The target is the SIS domain of the uncharacterized protein CPn_0526/CP_0226/CPj0526/CpB0547 from Chlamydia pneumoniae.

Target sequence: LAEKILGHSGWVFFSGVGKSGCVARKLVATLQSLSERALFFSPVDLLHGDLGLVSPGDIVCLFSKSGETQELLDTVPHLKSRRAILVAITSMPYSNLAALSDLVVILPSVAELDPFNLIPTNSTTCQMIFGDFLAMLLFHSRGV

Starting minibinder sequence: SEYEREIDGMGLENMTNQELIQASEDNHAWAMRQLMEEHAAGNSSFEEFMALADYLKDMIFYLHERVVEVLERRLEEAASGGGSSSSNN

The predicted pose of the binder on its target:
């Protein structure tokens, strides 16, 4: 994924629903501080007018643990009509989102421990770890 | 792999829940620091830096998975005496 972003002169978009949306927003803020052309959108905002921001060849990264988040799946036909490069960031390699995407990033499938409230959602932690490593790769490439 | 042996030898089962969470967070922060130090040294090609980042990423994911396994096992043991449901996906 990092190599595609580095070779792309346009925008990279990140999206997710709920806590995955929070991860996507955090990653965008980090990338913007590194002067990357990164934007967040919610699936609703995309379908209500933000789709016009997506140009052919732009990279769109969709965070979904299950790969079955309907709000994200609903955006896929529209993103494809814009000729975006779709990236699924998911724990489920055989999910609908993974099958529909041009690139798939697989994160560990870990149990959620909600009854304890001692760990942020464990899948969200995996998404955050991935985002931090992605940001470091982009930072290194720019700072050289 | 070397990190798997090191993590398996950490004695995670002997740690409290808070210590387990802290170990995961500390090792993630350590990994980020290693990448910053490698960047500052300026000696790595992109490919070499990416290989280091991938290794550290795999290590941190492995640690997180092992921590979650211990916590899940403890939750299940508590539930066998009380009937609580677990949050498995």
């Amino acid at each position: 994924l990092a190599e595609k972003i580095l070779g792309h002169s346009g925008w990279v978009f990140f999206s997710g629903v709920g806590k995955s949306g929070c991860v996507a927003r955090k990653l965008v803020a980090t990338l913007q501080s590194l002067s990357e052309r990164a934007l967040f959108f919610s699936p609703v905002d995309l379908l209500h007018g933000d789709l016009g921001l997506v140009s052919p060849g732009d990279i769109v990264c969709l965070f979904s643990k299950s790969g079955e988040t309907q709000e994200l799946l609903d955006t896929v036909p529209h993103l494809k009509s814009r000729r975006a490069i779709l990236v699924a960031i998911t724990s489920m390699p055989y999910s609908n989102l993974a099958a529909l995407s041009d690139l798939v990033v697989i994160l560990p499938s870990v149990a959620e421990l909600d009854p304890f409230n001692l760990i942020p959602t464990n899948s969200t932690t995996c998404q955050m770890i991935f985002g931090d490593f992605l940001a470091m790769l982009l930072f290194h490439s720019r700072g050289v | 792999s070397e990190y798997e042996r090191e993590i398996d030898g950490m004695g995670l089962e002997n740690m409290t829940n808070q210590e387990l969470i802290q170990a995961s967070e500390d090792n993630h922060a350590w990994a980020m620091r290693q990448l910053m130090e490698e960047h500052a040294a300026g000696n790595s090609s992109f490919e070499e830096f990416m290989a280091l980042a991938d290794y550290l990423k795999d290590m941190i994911f492995y640690l997180h998975e092992r921590v979650v396994e211990v916590l899940e096992r403890r939750l299940e043991e508590a539930a066998s005496g009380g009937g609580s449901s677990s949050s498995n996906n």

Binding has not been measured; every structure and outcome here is a computational prediction.

Trial 1 makes the substitution M50D in the binder's third helix and is computed to be neutral. Aspartate touches target L137, as methionine does, which suggests that this position does not need a long nonpolar side chain. The starting design remains the baseline, the best design so far.

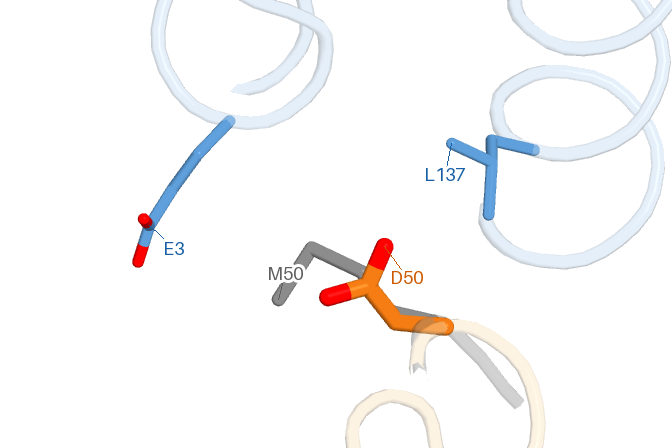
M50D beside target E3 and L137, with the old side chain in gray, the new one in orange and target residues in blue. Here and below, any dashes link polar atoms that lie close in one sampled model; the text follows the consensus of the predictions, so the two can differ.

Trial 2 pairs F49E with L75V, both in helix 3, and is computed to be strongly unfavorable. In the baseline, F49 lies against target L137 and H140, while L75 only grazes target L113. The variant cannot be placed reliably on the target. Replacing an aromatic contact with a charge is the likelier cause, though the two substitutions are not separated. Neither is kept.

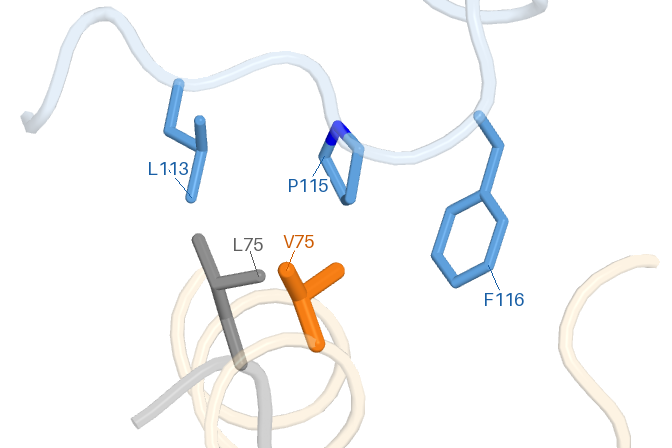
L75V with target L113, P115 and F116.

In trial 3, I60V is computed to be favorable. Isoleucine, midway along helix 3, contacts target I129, and valine meets both I129 and F133. A slightly smaller branched side chain may let the helix settle better against this hydrophobic surface. I60V enters the baseline.

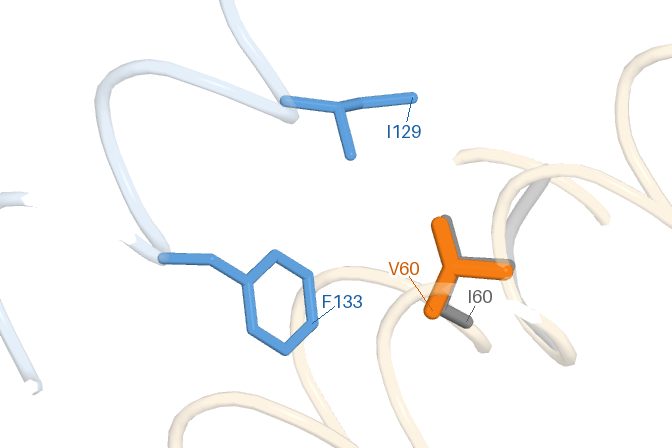
I60V with target I129 and F133.

Trial 4 introduces M32I in helix 2, and the computed effect is neutral. Isoleucine retains methionine's contacts with target D132 and F133 and adds M136, but binder M36 loses target F139. The gain and loss may offset each other, and M32 stays.

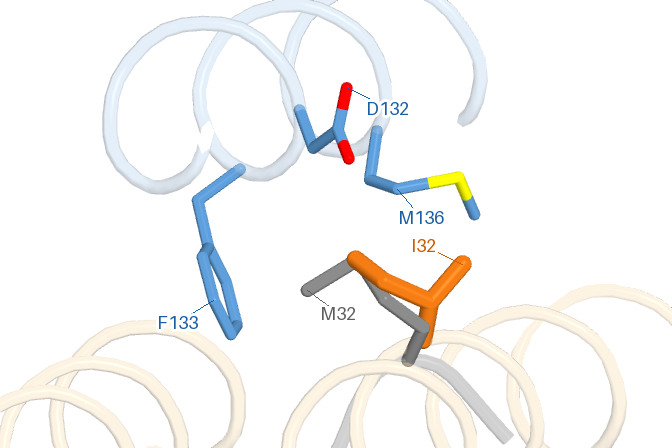
M32I beside target D132, F133 and M136.

F61I, in trial 5, is computed to be unfavorable. The phenylalanine ring reaches from helix 3 across target L107, P108, C126, I129 and F130, whereas isoleucine retains only P108 and I129. Hydrophobicity alone seems insufficient where a flat ring can span a target loop and helix. The baseline keeps F61.

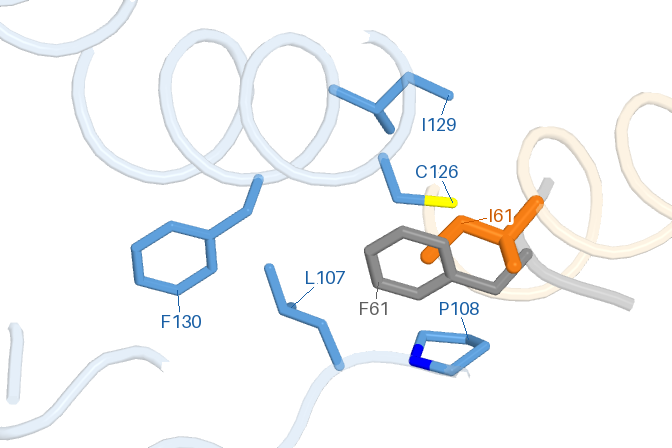
F61I among target L107, P108, C126, I129 and F130.

Trial 6 combines L56F and F61H, which together are computed to be neutral. Binder position 56 contacts target F133 with either side chain. Histidine at 61 gives up target L107 and F130 but holds P108, I129 and, unlike isoleucine, C126. Another ring may therefore be a tolerable replacement, although L56F could be compensating for a loss. The baseline is unchanged.

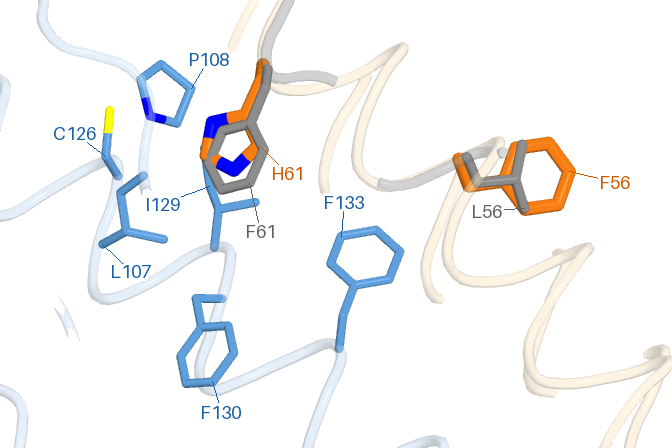
F61H and L56F with target P108, C126, I129, F133 and nearby residues.

For trial 7, F49N with H64S, the computed outcome is strongly unfavorable. Baseline F49 contacts target L137 and H140; farther along helix 3, H64 touches target N122 and T125 and hydrogen bonds to the N122 backbone. With small polar residues replacing both rings, no dependable bound arrangement emerges. Either loss could be responsible, though this again raises suspicion about removing F49. Both substitutions are dropped.

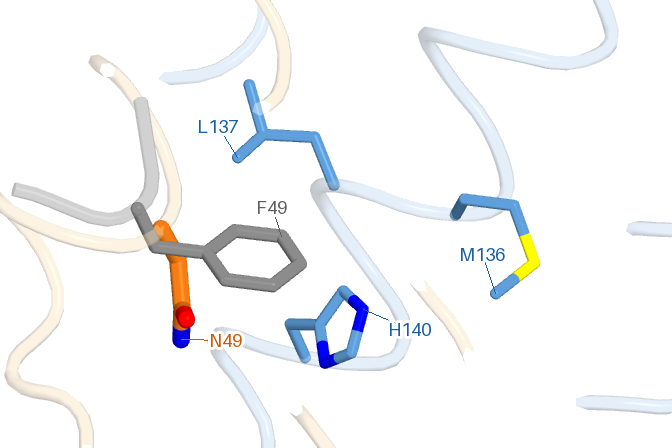
F49N beside target M136, L137 and H140.

Trial 8 places M36R in helix 2 and K57T in helix 3, a combination computed to be unfavorable. Arginine keeps methionine's contact with target M136 but loses F139, while threonine, like lysine, touches target F133. A charged group may suit the nonpolar patch poorly, or the beta-branched threonine may weaken its helix. Neither is carried forward.

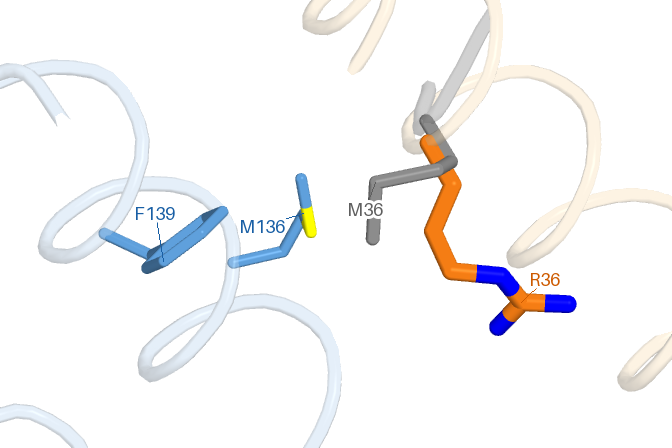
M36R with target M136 and F139.

The substitution in trial 9, H64F, is computed to be favorable. Phenylalanine forfeits the hydrogen bond to the target N122 backbone, yet still contacts N122 and T125 and adds V110 and C126. Broader nonpolar packing apparently outweighs the polar interaction. F64 joins V60 in the baseline.

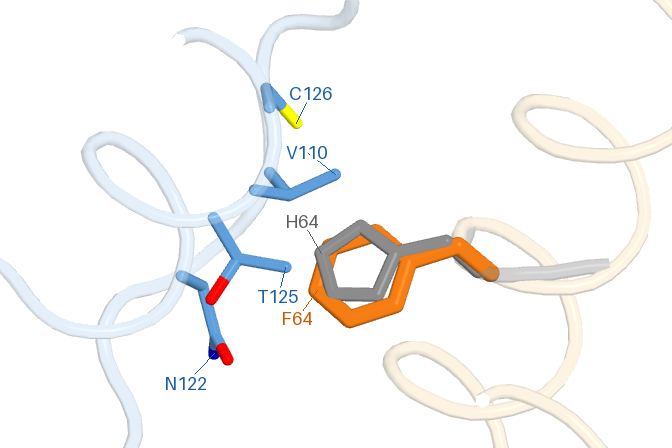
H64F among target V110, N122, T125 and C126.

Trial 10 tests E65W in helix 3 and is computed to be unfavorable. Glutamate rests against P108 in a target loop; tryptophan loses that contact and only brushes S109 and V110. The bulky ring probably finds no pocket and remains largely exposed. E65 is retained.

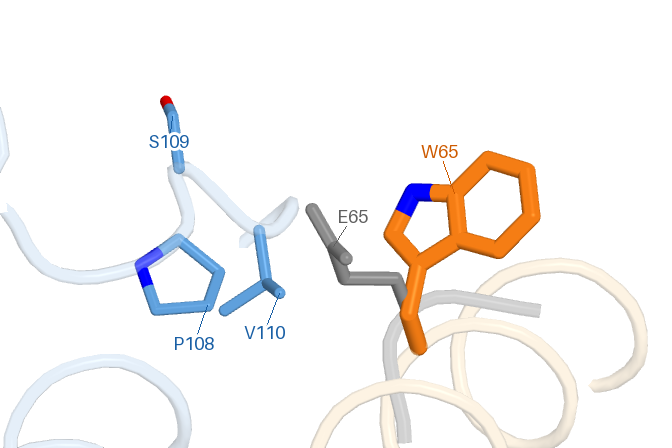
E65W beside target P108, S109 and V110.

In trial 11, L35M and L56I together are computed to be unfavorable. Position 35 in binder helix 2 still meets target F133 and M136, and position 56 still meets target F133. Binder S44 even gains a backbone hydrogen bond to target H140, so the contacts do not explain the result. Both leucines stay.

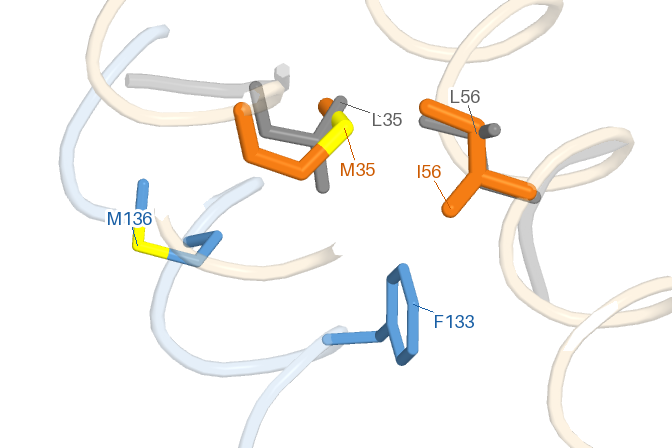
L35M and L56I with target F133 and M136.

E65D and L75M make up trial 12, which is computed to be unfavorable. Methionine makes fuller contact with target L113 than leucine does, but the shorter aspartate loses target P108 and only skims V110. As with E65W, losing P108 is a plausible cost, although L75M may also contribute. The pair is set aside.

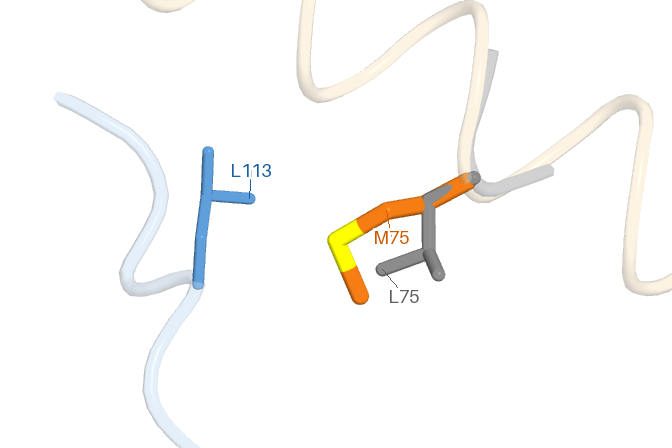
L75M beside target L113.

Trial 13 brings A53E and L75Q into helix 3, and the pair is computed to be favorable. Alanine touches only target L137, whereas glutamate also reaches F133 and hydrogen bonds to the L137 backbone. Glutamine, like leucine, makes just glancing contact with target L113. Elsewhere, binder F46 gains target L137, and binder E72 gains target L113. Glutamate's ability to both pack and hydrogen bond may help, but neither substitution is tested alone. Both enter the baseline.

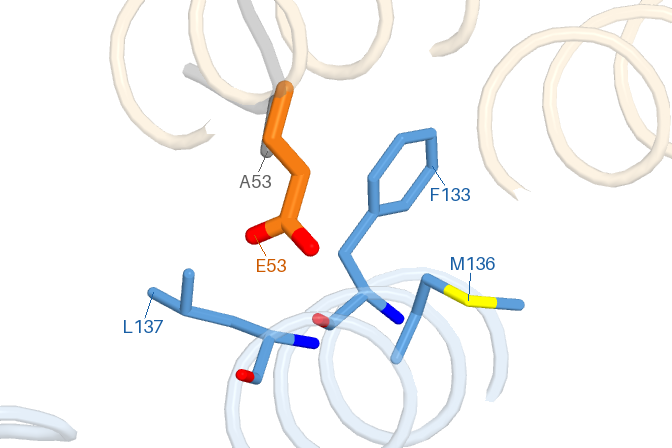
A53E with target F133, M136 and L137.

V68K, in trial 14, is computed to be strongly unfavorable. Valine, late in helix 3, contacts target A111 and N122. Lysine leaves A111, reaches V110 and L113, and adds a hydrogen bond to N122. Distant contacts suffer: binder M36 loses target F139, while binder F46 and E53 lose their packing and hydrogen bond, respectively, with target L137. Accommodating the long, charged chain may shift the whole binder. V68 stays.

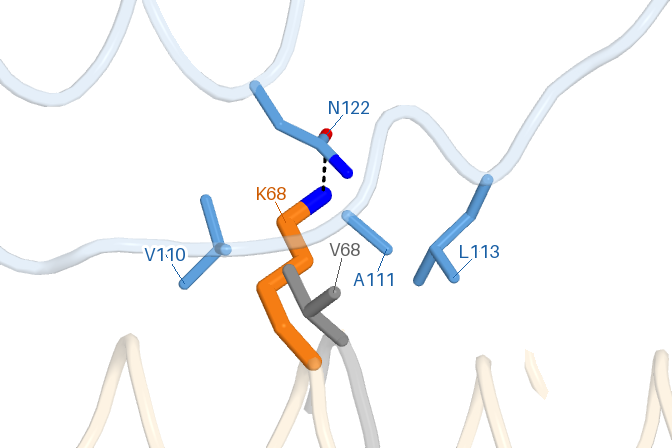
V68K among target V110, A111, L113 and N122.

Trial 15 makes the substitution F64V, with a strongly unfavorable computed result. The ring's packing against target V110, N122, T125 and C126 gives way to faint contact with C126 and I129. Hydrogen bonds from binder H28 to target D132 and from binder E53 to target L137 also disappear. Valine appears too small for a site that histidine reaches and phenylalanine fills more fully. The baseline keeps F64.

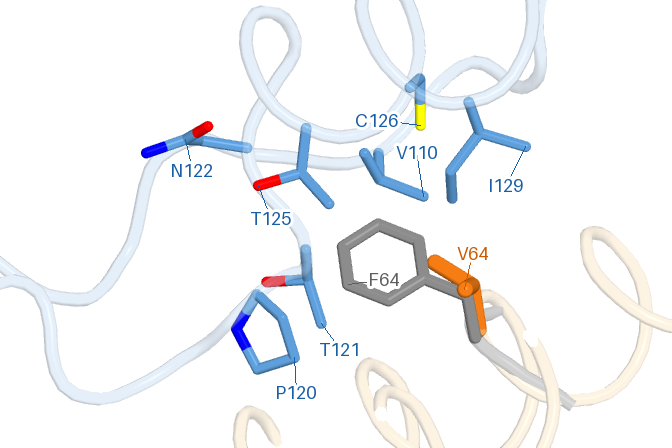
F64V with target V110, N122, T125, C126, I129 and their neighbors.

In trial 16, F46I and M50K, near the start of helix 3, are computed to be favorable. Isoleucine keeps target S141 but gives up phenylalanine's contacts with E3, L6 and L137. Lysine preserves methionine's contact with target L137, and the backbone of binder loop residue S44 gains a hydrogen bond to target H140. That bond also appears in trials 6 and 11 without an overall benefit, so the contacts offer no clear explanation. Both substitutions are kept.

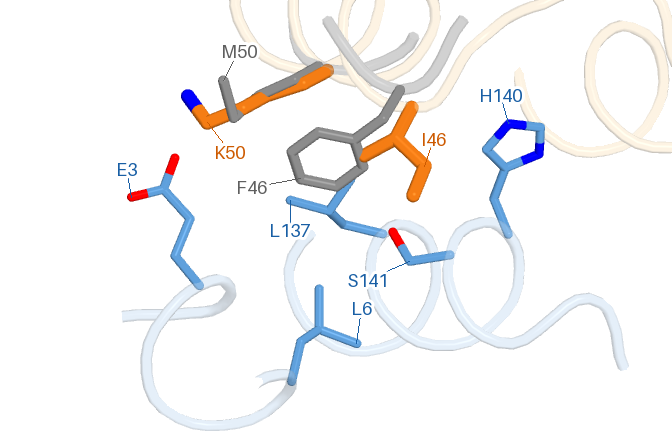
F46I and M50K with target E3, L6, L137, H140 and S141.

The best design overall carries F46I, M50K, A53E, I60V, H64F and L75Q. It is computed to be far more favorable than the start, and its interface is predicted with confidence.

Final sequence: SEYEREIDGMGLENMTNQELIQASEDNHAWAMRQLMEEHAAGNSSIEEFKALEDYLKDMVFYLFERVVEVLERRQEEAASGGGSSSSNN

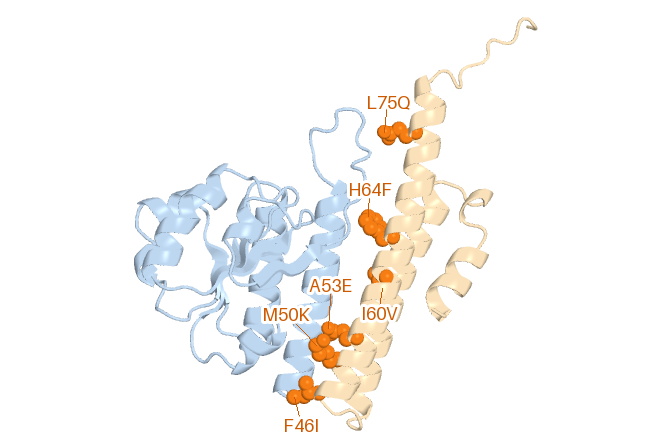
The final complex, with the target in pale blue, the binder in pale orange and side chains that differ from the start as orange spheres.

The predictions favor a binder that lays two helices over the largely hydrophobic target surface of C126, I129, F133, M136 and L137. In binder helix 3, they favor aromatic rings at 61 and 64, particularly phenylalanine at 64, and probably phenylalanine at 49. Compact valines suit positions 60 and 68. Glutamate at 65 maintains contact with target P108, and glutamate at 53, introduced alongside Q75, reaches the target backbone. Binder L35, M36 and L56 supply further nonpolar packing, while H28 and H39 hydrogen bond to target D132 and H140, respectively. Binder position 32 accepts methionine or isoleucine, position 50 tolerates a charge, and I46 is favored in combination with K50.

The predictions argue against branched aliphatic residues at 61 or 64, lysine at 68, and tryptophan or aspartate at 65. On the evidence of paired substitutions only, they also disfavor polar or charged replacements for F49.